# Designing an antibody against VapC, mutation by mutation

A glutamine near the end of a helix sits in the middle of this site on VapC, the tRNA(fMet)-specific endonuclease of Granulicella aggregans. The starting antibody Fv reaches it with both chains. All structures and binding effects here come from computation, not from laboratory measurement.

Target: MIQQRQYMLDTNMASYIIKGTHPNVSSRLTQVPMDQLLISAVTEGELIYGLERKPNATALRRLVESFLQIVTVLPWDSVVARVYGTVRANLETQGTPMGNLDTMIGAHSLAVGAVVVTHDKAFRHIFGLQLEDWTV

Starting design: VH: QVQLQESGPGLVKPSETLSLTCTVSGGSISHYSSSWVRQPPGKGLEWIGYIFHGINTNYNPSLKSRLTISVDMSKSQFSLTLSSATAADTAVYYCARKYNSILTPRRYYWGQGTLVTVSS VL: DIVMTQSPLSLPVTPGEPASISCRSSQSLSDNSALLLLAWYLQKPGQSPQLLIYLVYRRDSGVPDRFSGSGSGTDFTLKISRVEAEDVGVYYCMQSDEYPRTFGQGTRLEIK

Here is the predicted structure of the unmutated complex.
């Protein structure tokens, strides 16, 4: 079976793409078919939160909304929630806690079998999760 | 297969409200962006607007004062209303929707279009 | 509003030969090359529009590789390397860089 690799961007990576601030991230993105590029609904929520904190940023709002129409955004559902419970408990047992939303994103990537694309090395503490850092 | 179908009255009287529904069938339903585009007979395409996440709308400014786009998730439908219709609103109306599926690489699906004539 | 201007408006082509359609925007679109929101649609006779190209150069699923897109700034091009009878229809470019999203006026591609 040939399985296409799937990439789940964390919130910072999505922001880098939207703002165009990191040439390495942008270059790597142009090499990936868009149907392999995912974000969690949690990341979507964080992007919308960022917009609501800056109500006068109309150009940024257009870019965020257009980005969200182009990428595949996956719902955070009960299947993911079961994975999240295990991941969170394991991180607490290891003494390597993460922020709640980052843990939800990492669990989402693990549940769907995607590579999480992040610069945050804390994600490596999630057992079985594959990581890439497109900033380097 | 995912399909979109527009429905509603084909004839609307001037000053009345033009109302259309787009029904989504087949496959899993994402509630991402739901869009309307229209095409007057023999003319080009005009973007009407979209609704994002069922609540965030962006409307073509030329139509904004008369336009509402909404989603009914329980019926897998989204709708368009355009109040105070005039002959200039005569067009084929298309609905379109982005699907959130790893298994189908298509970004957008379009309905077949439905002609709405505004005439007395 | 950003005005999108297409050239030519009518494009008769002999089957098997290349075709090229130009689209020019009234202002420069985003210089973020990874997220440059320019698309091409084909409306075949009697059909709804269908997406061919998005983000300037990315083919939508199922679109033959004889279709390619390029461009930046204000100037964008759709190329068909070898026109087939099924390619007949009206081609539209569309920008999503600003609201409202706007289409070009269309290029009718016909077989000679």
């Amino acid at each position: 079976m040939i399985q296409q690799r799937q990439y789940m961007l964390d919130t910072n990576m999505a922001s880098y793409i939207i703002k165009g601030t990191h040439p390495n991230v942008s270059s790597r993105l142009t090499q990936v078919p868009m149907d392999q590029l995912l974000i969690s609904a949690v990341t979507e929520g964080e992007l919308i939160y960022g917009l609501e904190r800056k109500p006068n940023a109309t150009a940024l709002r257009r870019l965020v909304e257009s980005f969200l129409q182009i990428v595949t955004v996956l719902p955070w559902d009960s299947v993911v929630a079961r994975v999240y419970g295990t991941v969170r408990a394991n991180l607490e047992t290891q003494g390597t806690p993460m922020g709640n939303l980052d843990t939800m994103i990492g669990a989402h990537s693990l549940a769907v079998g995607a590579v999480v694309v992040t610069h945050d090395k804390a994600f490596r503490h999630i057992f079985g999760l594959q990581l890439e850092d497109w900033t380097v | 297969q995912v399909q979109l179908q527009e429905s509603g009255p084909g004839l609307v009287k001037p000053s009345e409200t033009l109302s259309l529904t787009c029904t989504v069938s087949g496959g899993s339903i994402s509630h991402y962006s739901s869009s309307w585009v229209r095409q007057p007979p023999g003319k080009g395409l005009e973007w009407i607007g979209y609704i994002f996440h069922g609540i965030n709308t962006n409307y073509n400014p030329s139509l904004k004062s008369r336009l509402t786009i909404s989603v009914d998730m329980s019926k897998s439908q989204f709708s368009l209303t355009l109040s105070s219709a005039t002959a200039a609103d005569t067009a084929v109306y298309y609905c379109a929707r982005k699907y959130n599926s790893i298994l189908t690489p298509r970004r957008y699906y379009w309905g077949q279009g439905t002609l709405v004539t505004v005439s007395s | 509003d950003i005005v999108m201007t297409q050239s030519p408006l009518s494009l008769p082509v002999t089957p098997g030969e290349p075709a090229s359609i130009s689209c020019r925007s009234s202002q420069s679109l985003s210089d973020n090359s990874a997220l440059l929101l320019l698309a091409w649609y084909l409306q075949k006779p009697g059909q709804s529009p269908q997406l061919l190209i998005y983000l300037v150069y990315r083919r939508d699923s199922g679109v033959p590789d004889r279709f390619s897109g390029s461009g930046s700034g204000t100037d964008f091009t759709l190329k068909i390397s070898r026109v087939e009878a099924e390619d007949v229809g009206v081609y539209y470019c569309m920008q999503s860089d600003e609201y409202p999203r706007t289409f070009g006026q269309g290029t009718r591609l016909e077989i000679k």

That glutamine is Q69. Antibody residues are marked heavy or light and numbered sequentially along each chain; unmarked residues are the target's. Each candidate is built on, and compared with, the best design so far: the template.

## Heavy N100F/R107K and light Y57N

Heavy N100 rests on T72, heavy R107 hydrogen-bonds to the M34 and I70 backbone, and light Y57 grazes T30. Do these mutations damage binding?

They do; predicted binding suffers badly. No reliable pose emerges, so contacts cannot identify the cause.

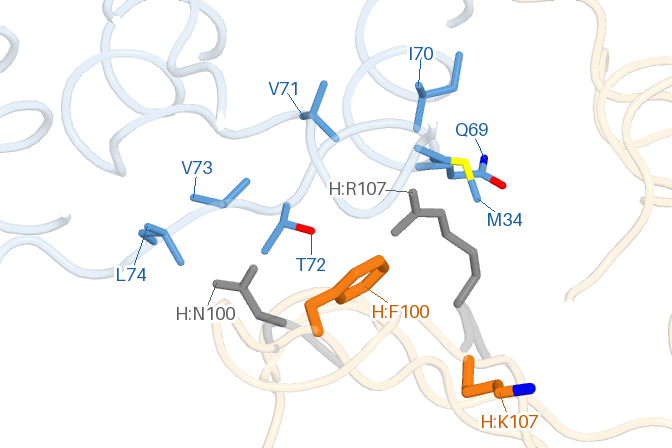
Heavy N100F/R107K near M34, I70 and T72, with old side chains gray, new ones orange and target residues blue. Throughout, dashed lines are the polar contacts of just the one model drawn; some don't hold up in repeat predictions, and the text doesn't count them.

## Heavy I102R

Heavy I102, in CDR-H3, lies against the strand residue L38. Is there any benefit from arginine?

Yes, a predicted benefit, and this becomes the template. Heavy R102 keeps L38 and adds T72 and L74. Its longer side chain probably covers more of the strands while leaving its charge exposed.

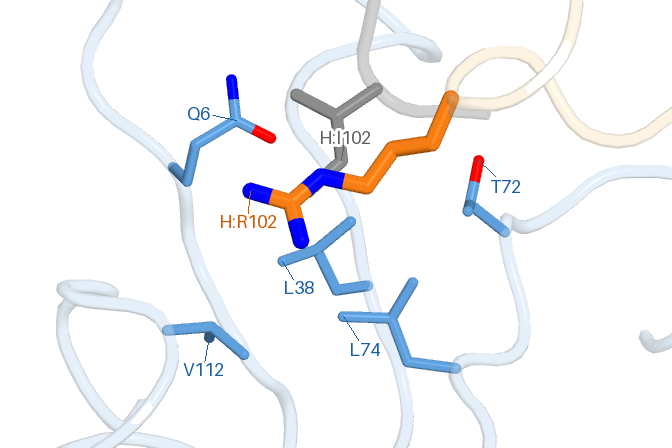
Heavy I102R with Q6, L38, T72 and L74.

## Heavy Y32W/R102E and light L35P

Heavy Y32 brushes V73, heavy R102 spans L38, T72 and L74, and light L35 meets F67. Do these mutations make a weaker binder?

Yes, a far weaker one in the prediction, with no dependable pose. Charge reversal, added bulk or a proline distorting CDR-L1 could each contribute.

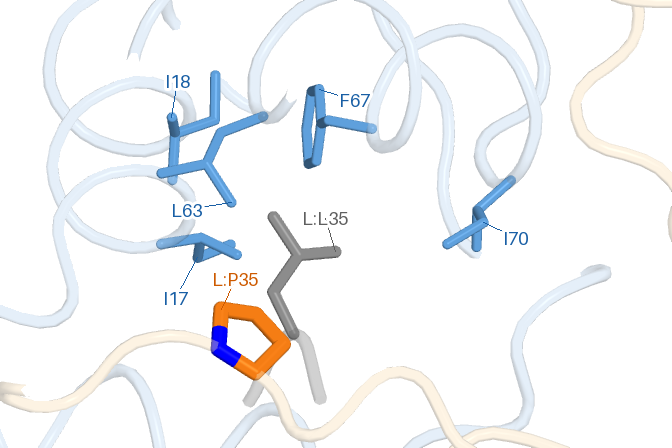
Light L35P laid onto the earlier pose, near I18 and F67.

## Heavy F52W/K98R and light R101F

Heavy F52 lies against E65, L68 and Q69. Heavy K98 bonds to the Q69 backbone and contacts I70, while light R101 skims Q69. Does binding suffer?

It doesn't; predicted binding improves, and all three mutations are carried forward. Heavy W52 keeps the same partners, while heavy R98 only grazes Q69 and light F101 only grazes R62. Light Y99 gains a hydrogen bond to E65. The larger tryptophan ring may cover the helix better, but the credit cannot be divided.

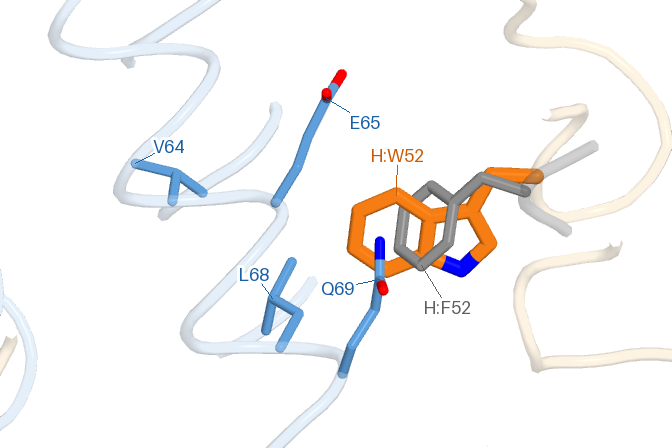
Heavy F52W with E65, L68 and Q69.

## Heavy Y32K and light D97L

Heavy Y32 has no steady contact, and the light D97 backbone bonds to R62. Is anything gained here?

Yes, the model predicts a gain, making this the template. Heavy K32 hydrogen-bonds to the backbone of L68, Q69 and V71, and heavy S33 gains a backbone bond to Q69. Light L97 just brushes R62 and L63. A lysine's positive tip suits the carbonyls exposed at a helix end, a plausible explanation, although neither mutation is tested alone.

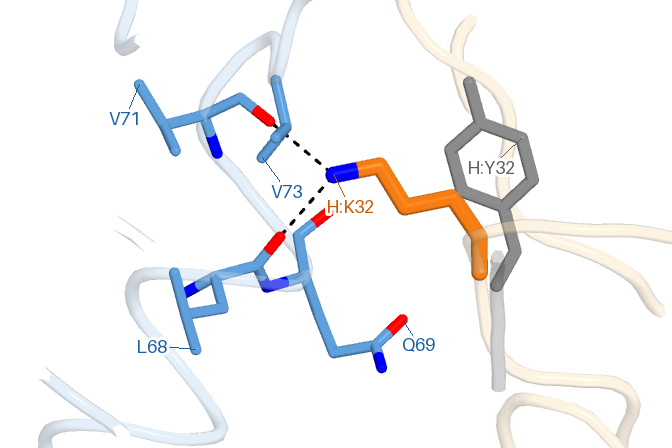
Heavy Y32K with L68, Q69 and V71.

## Heavy R98D/N100M and light Y54M

Heavy R98 contacts Q69, heavy N100 contacts T72, and light framework residue Y54 covers M34 and I70. Is this candidate a weaker binder?

Yes, it is predicted to be weaker. Heavy D98 scarcely reaches Q69, heavy M100 moves to I70 and V71, and light M54 moves to Q69. Heavy K32 loses its V71 bond. A negative charge near the helix-end carbonyls may be unwelcome, as may losing the tyrosine ring.

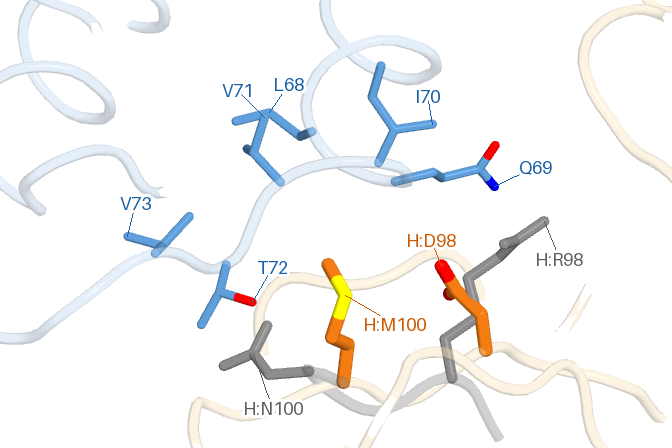
Heavy R98D/N100M with Q69, I70, V71 and T72.

## Heavy S33Y/L103K

Heavy S33 hydrogen-bonds to Q69 through both backbone and side chain; heavy L103 has no lasting contact. Does this pair harm binding?

It does; predicted binding falls sharply. Heavy Y33 bonds to the E65 backbone and leans on E65 and Q69, but heavy K32 and heavy W52 stop packing against Q69. Heavy K103 finds no partner. The ring probably crowds its neighbours.

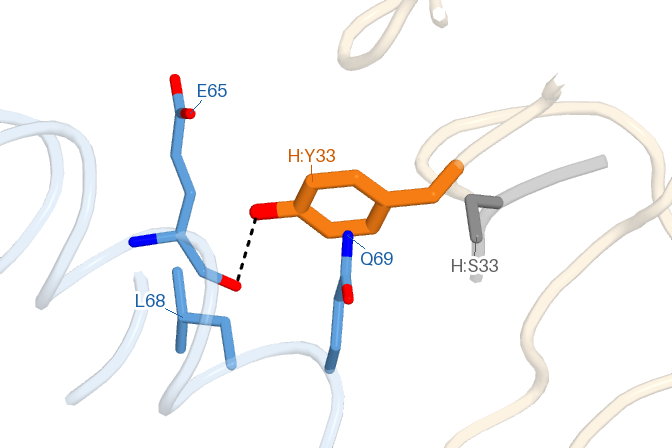
Heavy S33Y with E65, L68 and Q69.

## Heavy S33Y and light S33F

Heavy S33 holds Q69, while light S33 in CDR-L1 touches nothing consistently. Is there any benefit from two aromatic rings?

None. They are a large predicted liability, and the model finds no convincing pose. Heavy S33Y is common to this candidate and the previous one, which makes it the likelier cause without clearing light S33F.

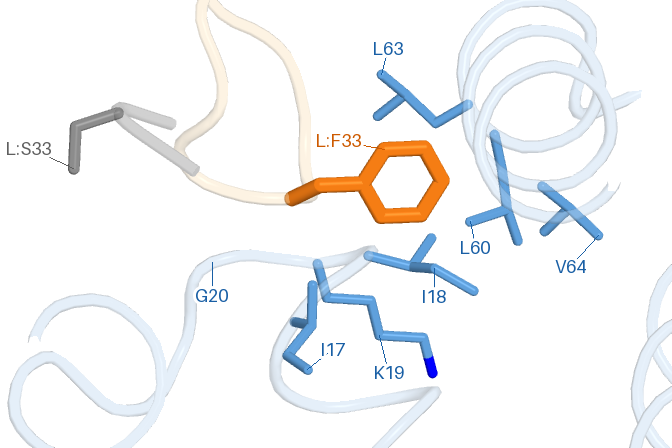
Light S33F laid onto the earlier pose, near I18, K19 and L63.

## Heavy S33T

Threonine keeps the hydroxyl that heavy S33 offers Q69 and adds a methyl group. Does that weaken the binder?

Yes, predicted binding is weaker. Heavy T33 makes only glancing contact with Q69, and heavy K32 loses its bonds to L68 and V71. Taken with tyrosine, this suggests little room for anything larger than serine.

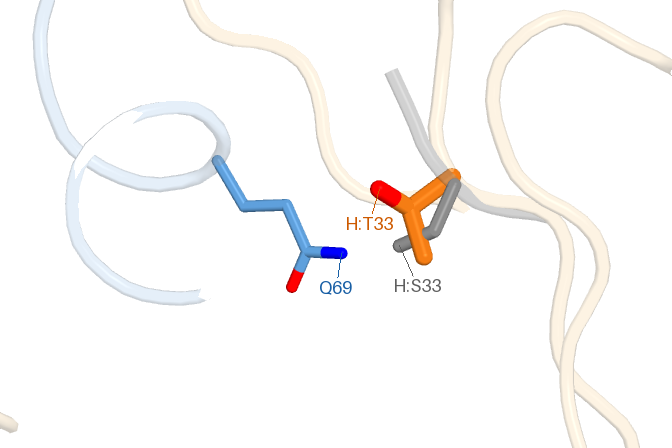
Heavy S33T with Q69.

## Light L35F/Y99K

Light L35 nestles against I18 and F67, and light Y99 hydrogen-bonds to R62 and E65. Do these mutations damage binding?

They do, severely, in the prediction. Light K99 forms a salt bridge with E65 and light F35 meets L29, F67 and I70, but the pose shifts and heavy S33 lets go of Q69. The new contacts apparently cannot repay the disturbance.

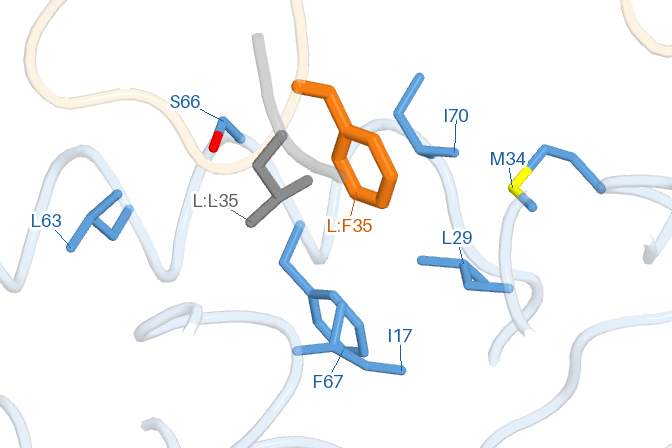
Light L35F with L29, F67 and I70.

## Light Y54G

Light Y54 lies over M34 and I70. Is there any advantage in removing its side chain?

None; the predicted loss is large. Light G54 has no steady contact, and CDR-H3 loses contacts with D35, I70 and T72. The ring probably both covers a hydrophobic patch and braces that loop.

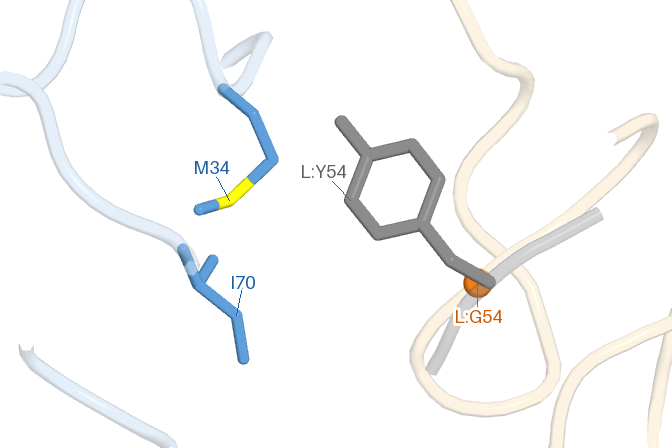
Light Y54G with M34 and I70.

## Heavy K32M/R102E and light Y57N

Heavy K32 bonds to the helix end, heavy R102 bonds to Q6 and covers T72 and L74, and light Y57 rests on T30. Is the result a weaker binder?

Yes, much weaker, as modelled. Heavy M32 still touches Q69 but has no amine to donate hydrogen bonds. Heavy E102 only skims the strands, and light N57 leaves T30. Any of these losses could matter.

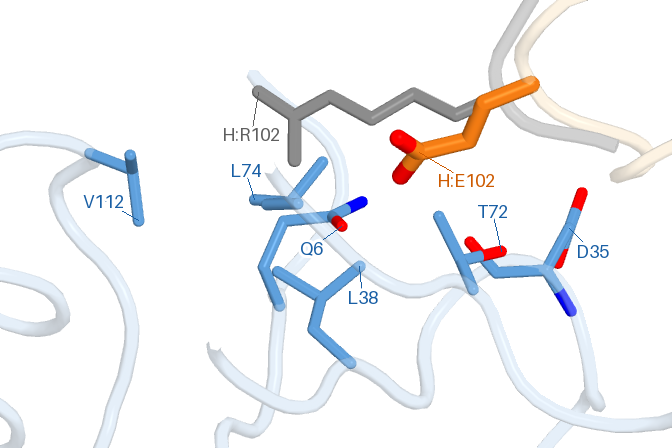
Heavy R102E with Q6, D35, T72 and L74.

## Heavy R102Q and light L55T

Heavy R102 reaches Q6, T72 and L74, and light L55 sits against I70. Does binding suffer with shorter side chains?

It does; predicted binding declines. Heavy Q102 keeps Q6 and T72 but misses L74. Light T55 still meets I70, though light N32 loses its bonds to I17 and I18. Arginine's reach may matter, but so may the rearranged CDR-L1.

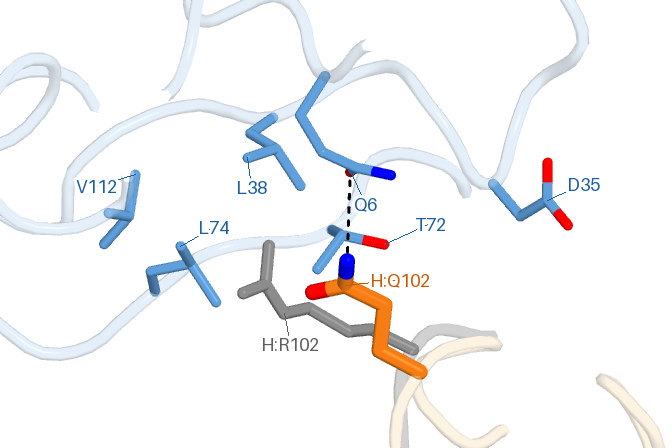
Heavy R102Q with Q6, T72 and L74.

## Heavy W52S/R107I

Heavy W52 covers E65, L68 and Q69, while heavy R107 contacts M34 and bonds to the I70 backbone. Do these mutations bring any benefit?

No, they are a major predicted liability, leaving no trustworthy pose. Serine cannot replace a broad ring, nor isoleucine a hydrogen-bond donor, but their effects cannot be separated.

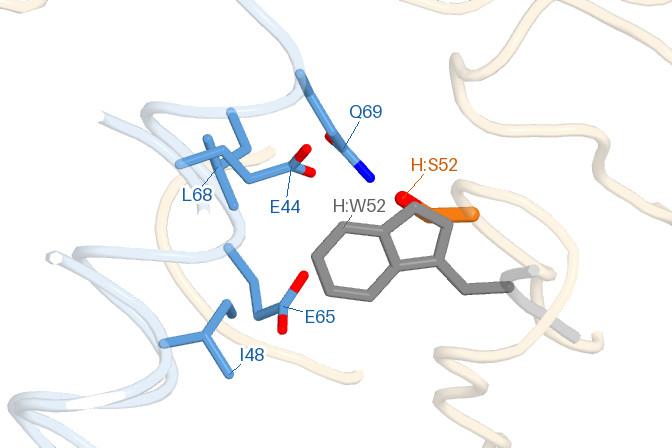
Heavy W52S with E65, L68 and Q69.

## Heavy K32R and light Y57S

Heavy K32 bonds to the L68, Q69 and V71 backbone, and light Y57 contacts T30. Does this candidate bind more weakly?

Yes, it is expected to bind far more weakly. Heavy R32 keeps the L68 and V71 bonds but not the one to Q69, and light S57 loses T30. Lysine's compact tip may fit better. However, every candidate replacing light Y57 also fares badly, so either mutation could be responsible.

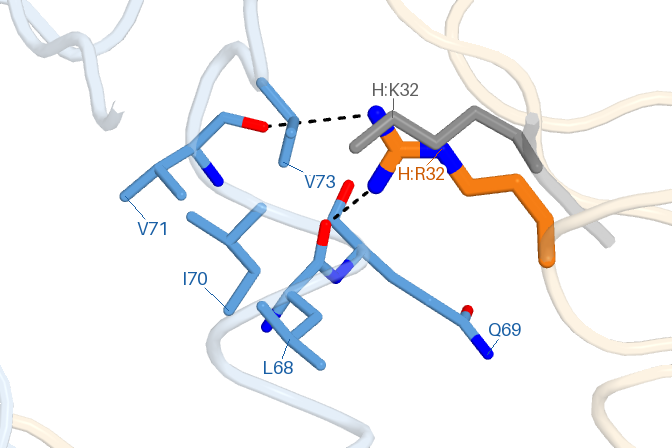
Heavy K32R with L68, Q69 and V71.

## Heavy R107K and light R58H

Both arginines touch M34. Heavy R107 also bonds to the I70 backbone, and light R58 to that of L29 and V32. Does replacing them damage binding?

It doesn't; predicted binding is about the same, and the template stays. Heavy K107 loses steady contact, while light H58 keeps L29 and M34 and adds T30. New bonds from heavy N100 to the I70 and V71 backbone may compensate. Heavy R107K alone therefore seems unlikely to explain the first candidate's result.

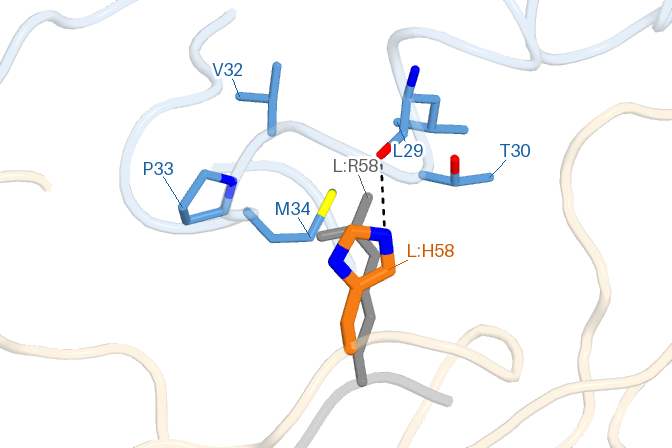
Light R58H with L29, T30, V32 and M34.

## Heavy Y50W and light L35F

Heavy Y50 grazes R62 and E65, and light L35 fits against I18 and F67. Is there any benefit from larger side chains?

None; predicted binding worsens. Heavy W50 contacts R62 and Q69, and light F35 trades I18 for L63 and S66 while keeping F67. Light Y99 loses its R62 bond. Both light L35F candidates miss I18, hinting that leucine fits better.

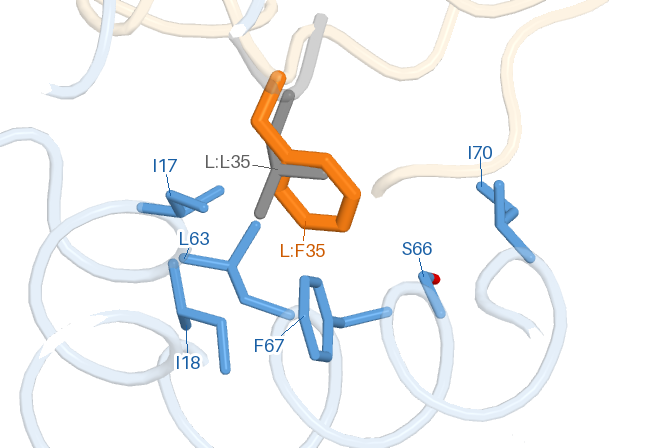
Light L35F with I18, L63, S66 and F67.

## What the target wants

The best design carries heavy Y32K/F52W/K98R/I102R and light D97L/R101F. Its modelled interface is confident, and it is predicted to bind far better than the start.

Final design: VH: QVQLQESGPGLVKPSETLSLTCTVSGGSISHKSSSWVRQPPGKGLEWIGYIWHGINTNYNPSLKSRLTISVDMSKSQFSLTLSSATAADTAVYYCARRYNSRLTPRRYYWGQGTLVTVSS VL: DIVMTQSPLSLPVTPGEPASISCRSSQSLSDNSALLLLAWYLQKPGQSPQLLIYLVYRRDSGVPDRFSGSGSGTDFTLKISRVEAEDVGVYYCMQSLEYPFTFGQGTRLEIK

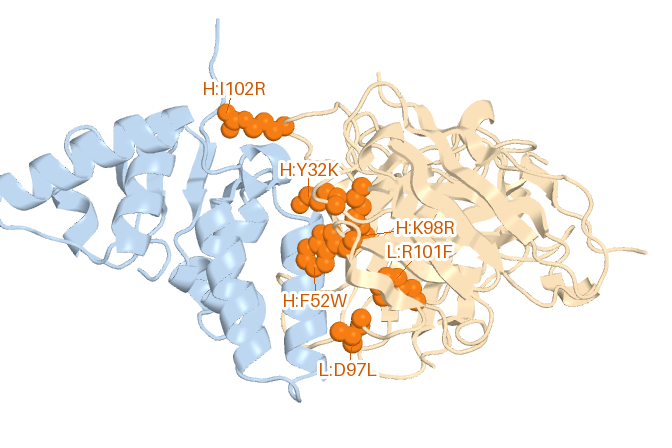
The final complex, with the target pale blue, the binder pale orange and side chains that differ from the start as orange spheres.

Around Q69, the predictions favor a lysine at heavy 32 for the helix-end backbone, a small serine at heavy 33 and a broad aromatic at heavy 52. On the strands, they favor a long arginine at heavy 102 reaching Q6, T72 and L74.

On the light chain, they favor a tyrosine at 54 over M34 and I70, and more tentatively a leucine at 35 against I18 and F67, with tyrosines at 57 for T30 and at 99 for R62 and E65. Heavy 107 and light 58 tolerate at least one paired substitution.

The clearest things to avoid are enlarging heavy S33 and stripping the ring from light Y54. Acidic residues at heavy 98 or 102 also look unfavorable, though they appear only alongside other mutations. New contacts seem to be worth little when they disturb the hold on Q69.